The surface this nanobody covered on its target, a DUF4440 domain-containing protein from a Candidatus Melainabacteria bacterium, ran from the N-terminus along one face of a helix and onto the neighbouring strands. It mixed exposed acidic side chains with nonpolar patches.

Target: MDTTTVQYEIQVLEDKLVEAELRPDPNFFQTYLDDNAIMVNEGNAAMMKDKVVAAHQPGAGPKFTRVEMFDMQIIDHGTAAVVVCNGEYEMPGKTHKLKFTRTWVKKPEGWRIVSGTVA

Starting nanobody: QVQLVETGGGLVQAGGSLRLSCAASGRNSNRLPMAWFRQAPGTEREFVALIVLAGGPSYADSVKGRFVISRDNDKNMAYLQMNSLKSEDTAIYYCGARKRRTYIENLSSDEVDYWGQGTQVTVSS

The two are predicted to dock like this:
């Protein structure tokens, strides 16, 4: 089956993102968020890159026991890609069910996330 | 639909090595996490190894240091290199794939979406 080069490259990065959410890795987000990236969580003020990176420092956020992404669609726009997926984040006694969008843009230095939402 | 076909099973003496292959085909199959499970007579299917598209592989404790999972994404293949085989490794080995993207160290068989038909590995003493 035909997976485009963009879809393959973005799937690689999206799999790394799943690990970086579970075992929080500020270096992933420092590298792959564009400096002007904007992240919106429903009902909250938009978060810029510095706050997203800080939220992934060890001990800064909730400790998850499992993070999964599923029903993922990667829409190839050439030098951009749009990802839509569902997520499940587990912590003791609670599972958060979330919906994500993420927009990746290919920059000279590689792919970077420029925008995302979570609901 | 994703189809998985295992090859490479057979009879091997204890201490020997064997390499299993799993060919995947079907829509988006080249992006799926792939796993190996095994089932000995009278037991439930047990997790052996998992490989995601990017990230480190995961192994059951009973095979760590002896088995190596790998993949060739261009050929849409997953491999299980089995070294230092023991009689306890005798089982039908199944290739599996799943739709969910995850980073977990122990995968349950009911979390696998697609299965191959299995290939027999028999380790003689």
């Amino acid at each position: 089956m035909d997976t485009t080069t963009v879809q393959y490259e973005i799937q690689v990065l999206e799999d790394k993102l799943v690990e970086a959410e579970l075992r929080p890795d500020p270096n992933f987000f420092q590298t792959y968020l564009d400096d002007n990236a904007i992240m919106v969580n429903e009902g909250n003020a938009a978060m810029m890159k510095d706050k997203v990176v800080a939220a992934h420092q060890p001990g800064a956020g909730p400790k998850f026991t499992r993070v999964e992404m599923f029903d993922m669609q990667i829409i190839d726009h050439g030098t951009a890609a749009v990802v839509v997926c569902n997520g499940e984040y587990e912590m003791p006694g609670k599972t958060h069910k979330l919906k994500f969008t993420r927009t990746w843009v290919k920059k000279p230095e590689g792919w970077r996330i420029v925008s995302g939402t979570v609901a | 639909q994703v189809q998985l076909v295992e090859t490479g099973g057979g009879l091997v003496q204890a201490g020997g090595s064997l390499r299993l292959s799993c060919a995947a085909s079907g829509r988006n199959s080249n992006r799926l996490p792939m796993a190996w499970f095994r089932q000995a007579p009278g037991t439930e299917r047990e997790f052996v190894a998992l490989i995601v598209l990017a990230g480190g592989p995961s192994y059951a404790d009973s095979v760590k240091g002896r088995f190596v999972i790998s993949r060739d994404n261009d050929k849409n293949m997953a491999y299980l290199q089995m070294n230092s085989l023991k009689s306890e490794d005798t089982a039908i080995y199944y290739c599996g794939a799943r739709k969910r993207r995850t980073y977990i160290e122990n995968l349950s068989s009911d979390e696998v979406d697609y299965w191959g038909q299995g290939t027999q590995v028999t380790v003689s003493s």

Numbering is sequential along each chain, with no antibody scheme. All structures and outcomes here were computed by prediction, and none was measured in an assay.

At the start, the binder's CDR1 lay near target M1 and T3, and CDR2 rested on the helix around Y8 and V12. CDR3 reached from the helix to the strand carrying target R66, E68 and F70.

The first round tried R101F/Y103F. Binder R101 formed a salt bridge with target D15, touched Q11 and paired its backbone with M69, while Y103 lay against E19, L22 and R23. Relative to the start, the pair was predicted to be very detrimental to binding. The complex could not be modelled reliably. Phenylalanine offers neither the charge nor the hydroxyl of the residues it replaced, and either loss may have mattered.

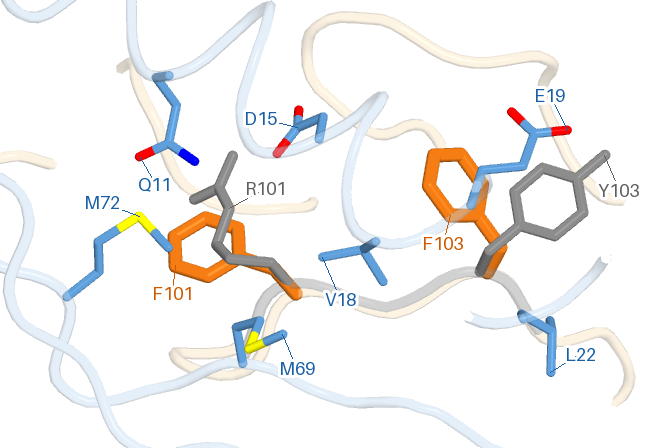
R101F/Y103F near target D15, E19, L22 and M69, with old side chains gray, new ones orange and target residues blue. These views use one predicted model apiece and draw its polar contacts as dashes; the text goes by what most predictions agree on, which may be fewer bonds.

Round two, again from the start, tried S29F/A54G. Binder S29 had no lasting contact, and A54 in CDR2 rested on target V12 and K16. Applied to this binder, the pair was predicted to benefit binding, and it became the best design so far. The backbone of F29 hydrogen-bonded to target T3 and that of G54 to D15. Binder V52 also came against D15, while R31 left T3 and Q11. Removing the methyl may have let CDR2 settle closer to the helix, though neither mutation was tested alone.

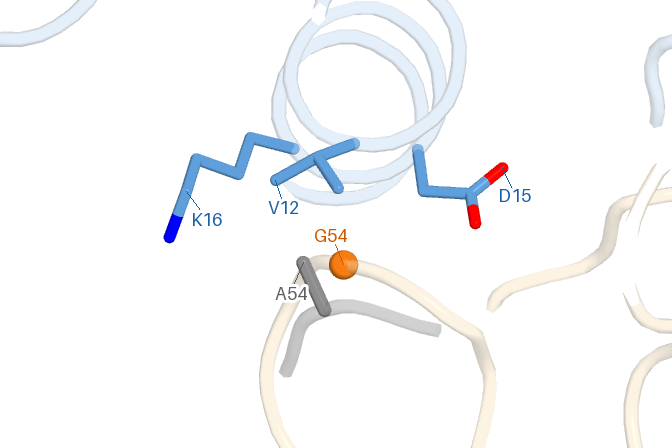
A54G beside target V12, D15 and K16.

G55R/Y103K followed on that background. Binder G55 only grazed target D15, K16 and E19, and Y103 lay on E19 and L22 with a hydrogen bond to R23. The prediction was that the pair greatly weakened binding, and it was dropped. No dependable binding mode emerged. Despite the acids nearby, arginine may have crowded the turn, or lysine may have been a poor substitute for a ring next to target R23.

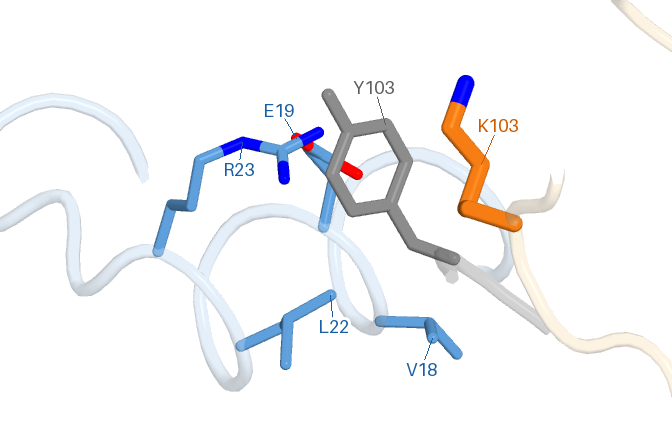
Y103K beside target V18, E19, L22 and R23.

Round four tried G54S/G56R, at binder glycines whose backbones hydrogen-bonded to target D15 and E19, respectively. Against the best design so far, the modelled effect on binding was strongly detrimental. The nanobody's placement became uncertain. Glycine permits close approach and unusual backbone angles, so a side chain at either position could have disturbed those bonds.

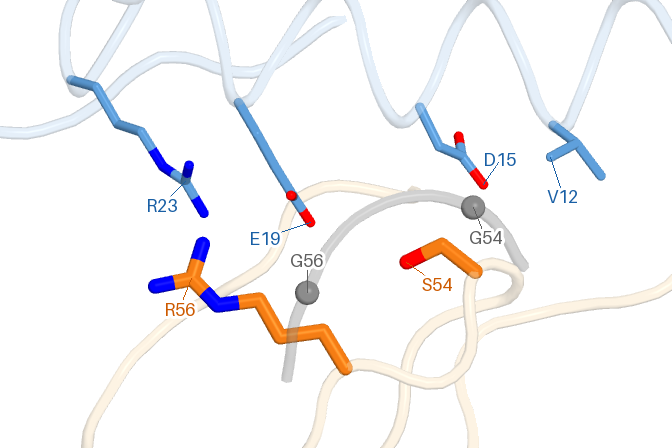
G54S/G56R with target V12, D15, E19 and R23.

R101Y/Y103N came next, replacing the binder arginine paired with target D15 and the tyrosine covering E19, L22 and R23. In this binder, the pair was predicted to harm binding severely. There was no trustworthy structure to inspect. Both new residues can form hydrogen bonds, but tyrosine cannot make a salt bridge and asparagine covers much less surface than a ring.

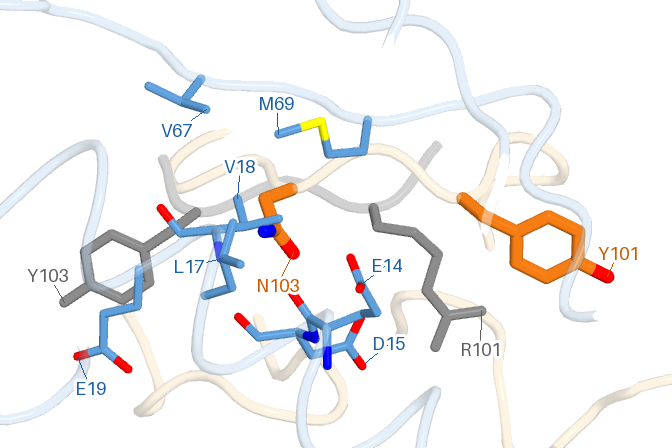
R101Y/Y103N laid onto the earlier design's pose, with target D15, V18, E19 and M69.

Round six tried L53V/R101P. Binder L53 nestled among target Y8, Q11 and V12, its backbone bonded to D15, and R101 engaged D15 and the backbone of M69. The computed result was much weaker binding. No clear arrangement of the complex was found. Valine has a shorter reach than leucine, and proline lacks both a charge and a backbone NH, so either could have been responsible.

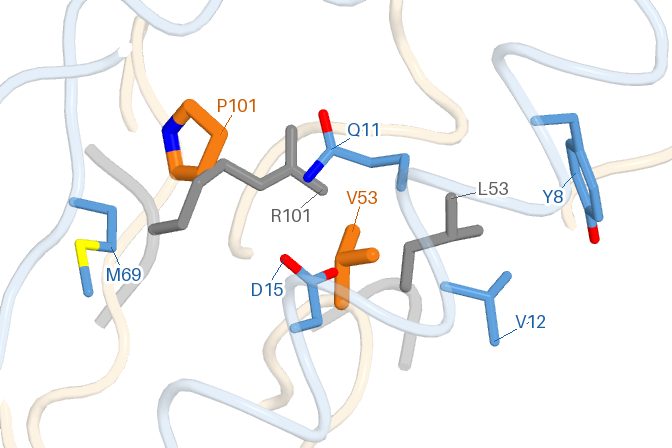
L53V/R101P laid onto the earlier design's pose, with target Y8, V12, D15 and M69.

G56Q/R100Y changed the binder glycine bonded to target E19 and the arginine that lay on F70 and formed salt bridges with E68 and E88. Relative to the best design so far, the pair was expected to be highly detrimental to binding. The model could not place the binder convincingly. Tyrosine might suit F70 but would leave the glutamates without that positive partner, and glutamine may have strained CDR2.

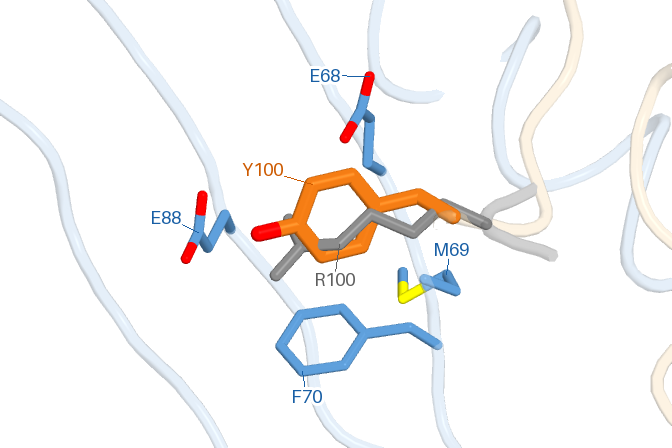
R100Y among target E68, M69, F70 and E88.

Round eight tried R100N/Y103H, removing the same binder arginine from target E68 and E88 and the tyrosine from E19, L22 and R23. Applied here, the pair was predicted to impair binding badly. The interface was left unresolved. Asparagine is short and neutral, and histidine is smaller and more polar than tyrosine, so the cost could have come from either site.

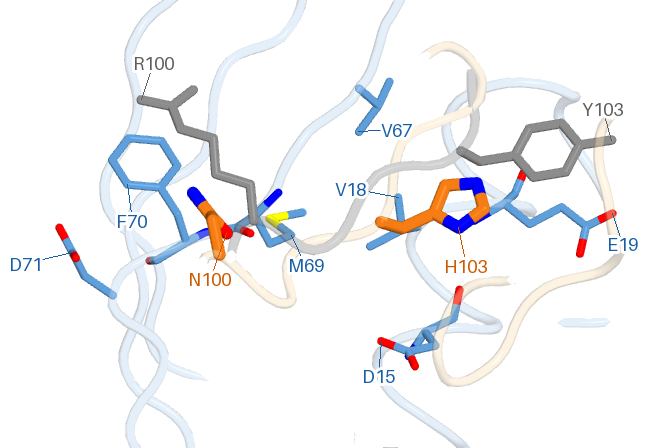
R100N/Y103H laid onto the earlier design's pose, with target V18, E19, V67 and F70.

N30I/R98I was next. Binder N30 in CDR1 touched target Q11, while R98 formed a salt bridge with E68 and sat close to the like charge of R66. The prediction pointed to far weaker binding. No credible complex resulted. Any relief from repulsion was apparently outweighed, perhaps by the lost salt bridge or by a nonpolar group beside Q11.

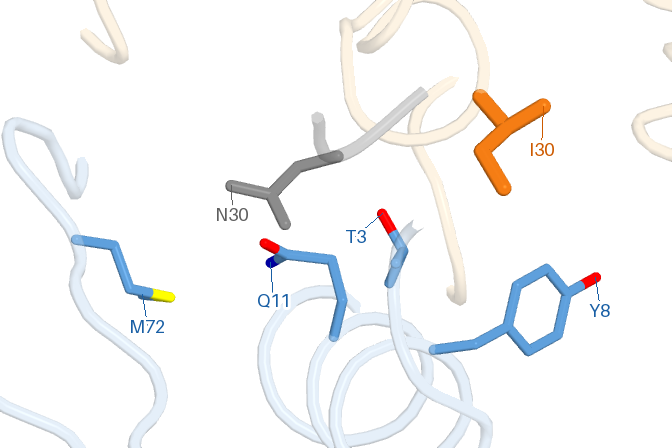
N30I laid onto the earlier design's pose, with target T3, Y8, Q11 and M72.

Round ten tried N28D/R31H in CDR1, where binder N28 just brushed target T3 and R31 leaned on Y8. Relative to the best design so far, the pair was predicted to be about neutral for binding, and it was not carried forward. D28 made no lasting contact, H31 still leaned on Y8, and binder R100 gained packing against target E68. This edge of the interface seemed not to need the arginine's charge.

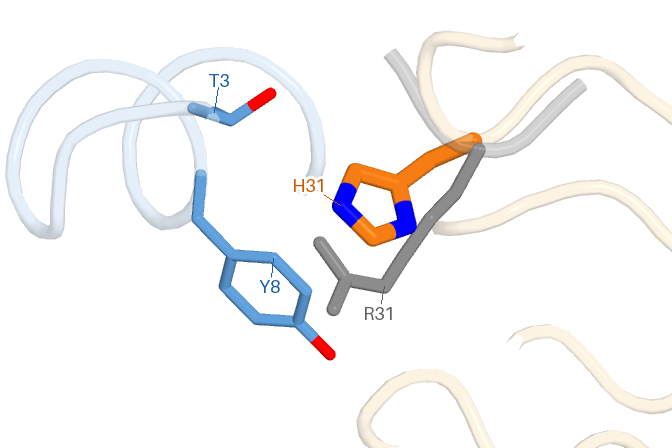
R31H beside target T3 and Y8.

L53K was then tried alone, at the binder leucine seated among target Y8, Q11 and V12. In this binder, it was predicted to be very harmful to binding. The nanobody no longer had a well-defined position. Target D15 was nearby, but the patch probably needed a branched nonpolar side chain, and covering a lysine's charge there would be costly.

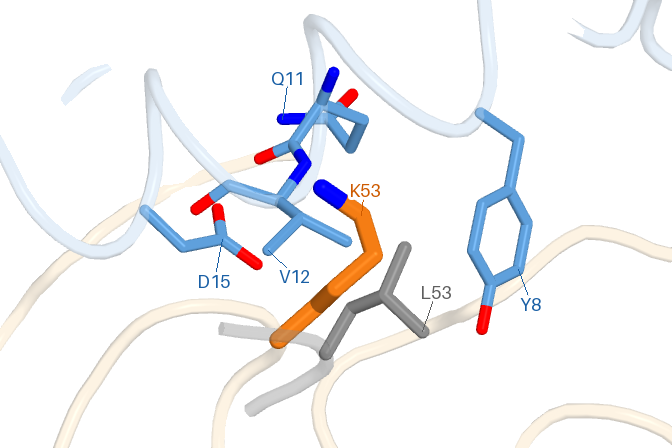
L53K laid onto the earlier design's pose, with target Y8, Q11, V12 and D15.

Round twelve tried T102D, at a binder threonine that touched target E68 and hydrogen-bonded to it. The model suggested that this sharply weakened binding. It gave no reliable structure, but aspartate would have put a negative charge beside E68, and repulsion was a plausible cause.

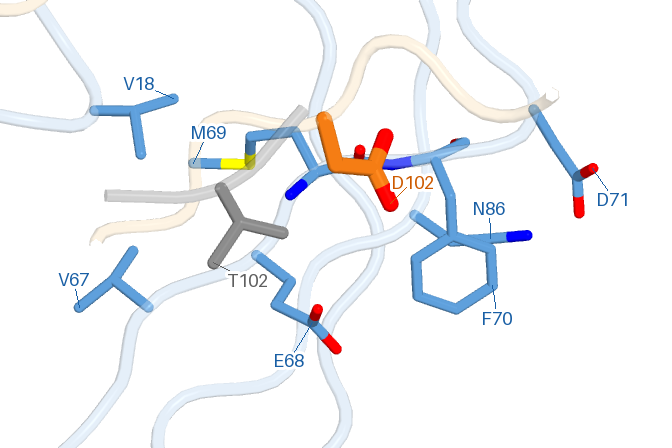
T102D laid onto the earlier design's pose, with target V18, V67, E68 and M69.

R98G/R100V replaced the binder arginines that formed salt bridges with target E68, of which R100 also reached E88 and F70. Against the best design so far, the predicted effect on binding was severely detrimental. The complex could not be assembled with any certainty. The acidic patch had probably lost its counter-charge, although glycine could also have loosened CDR3.

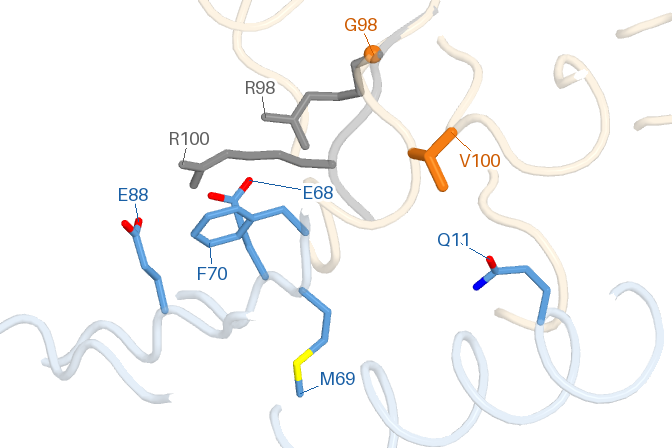
R98G/R100V laid onto the earlier design's pose, with target E68, F70 and E88.

Round fourteen tried V52M, at the CDR2 valine that touched target D15. Applied to this binder, it was predicted to benefit binding, and it joined S29F/A54G in the best design so far. M52 kept the D15 contact and extended to V18. Elsewhere, binder R31 regained target T3 and R100 pressed against E68. The longer, flexible side chain probably reached nonpolar surface that valine could not.

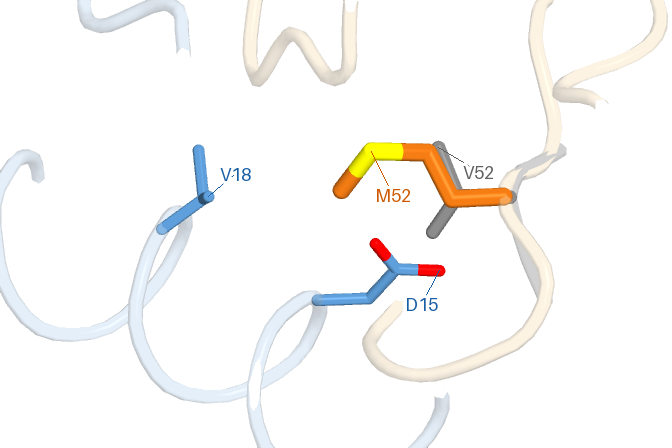
V52M beside target D15 and V18.

S58A/T102G was built on that design. Binder S58 had no consistent contact, and T102 still touched and hydrogen-bonded to target E68. The prediction was that the pair strengthened binding, and both mutations were kept. A58 stayed clear of the target, and G102 only skimmed V18, V67 and E68. Binder I104 now rested on E68, and R98 no longer sat close to target R66. Glycine may have let CDR3 settle enough to repay the lost hydrogen bond, but a contribution from S58A could not be excluded.

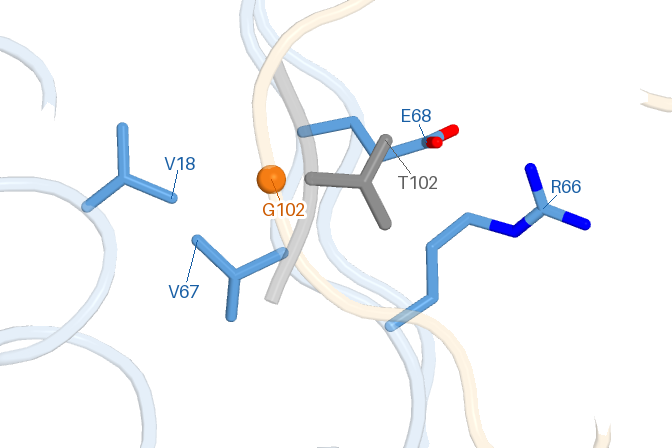
T102G with target V18, R66, V67 and E68.

G55I/G102I followed, at binder glycines in light contact with the target, G55 near D15, K16 and E19, and G102 near V18, V67 and E68. Relative to the best design so far, the pair was predicted to be strongly detrimental to binding, and it was discarded. No convincing bound structure remained. Light contact need not mean spare room, and isoleucine may have crowded either loop.

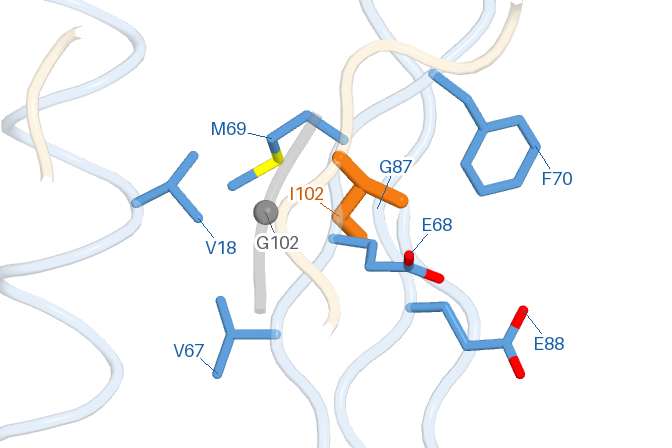
G102I laid onto the earlier design's pose, with target V18, V67, E68 and M69.

The best design overall came from round fifteen and carried S29F, V52M, A54G, S58A and T102G. Its interface was modelled with confidence, and it was predicted to bind far better than the start.

Final nanobody: QVQLVETGGGLVQAGGSLRLSCAASGRNFNRLPMAWFRQAPGTEREFVALIMLGGGPAYADSVKGRFVISRDNDKNMAYLQMNSLKSEDTAIYYCGARKRRGYIENLSSDEVDYWGQGTQVTVSS

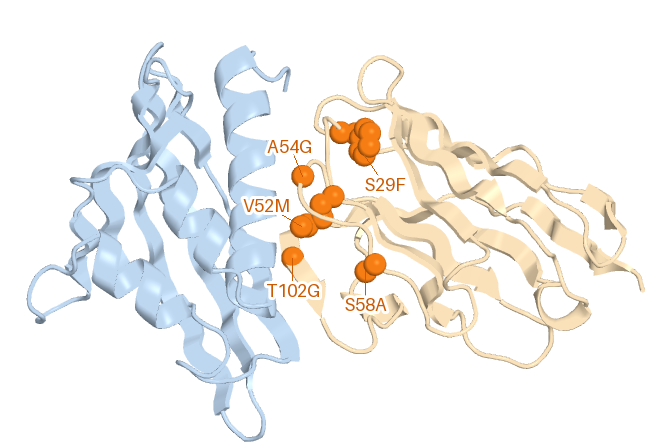
The whole final complex, with the target pale blue, the binder pale orange and side chains that differ from the start as orange spheres.

The predictions favored positive binder side chains facing the target's acids: R101 at D15, R98 at E68, and R100 at E68 and E88. They also favored leucine at 53 on the Y8/V12 patch, methionine at 52 on the helix, and tyrosine at 103 over E19 and L22. The arginines and tyrosine were only ever changed in pairs of mutations, so their individual weights remained uncertain.

Close backbone approach appeared to matter too. In the final model, binder L53 and G54 bonded through their backbones to target D15 and G56 to E19, while R101 and Y103 paired with the backbone of M69 and V67. The predictions favored glycine at binder positions 54 to 56 and 102, and tolerated the changes tried at 28 and 31. They argued against bulk at those glycines, lysine at 53, an acid at 102, and uncharged replacements for the CDR3 arginines that met the target's acids.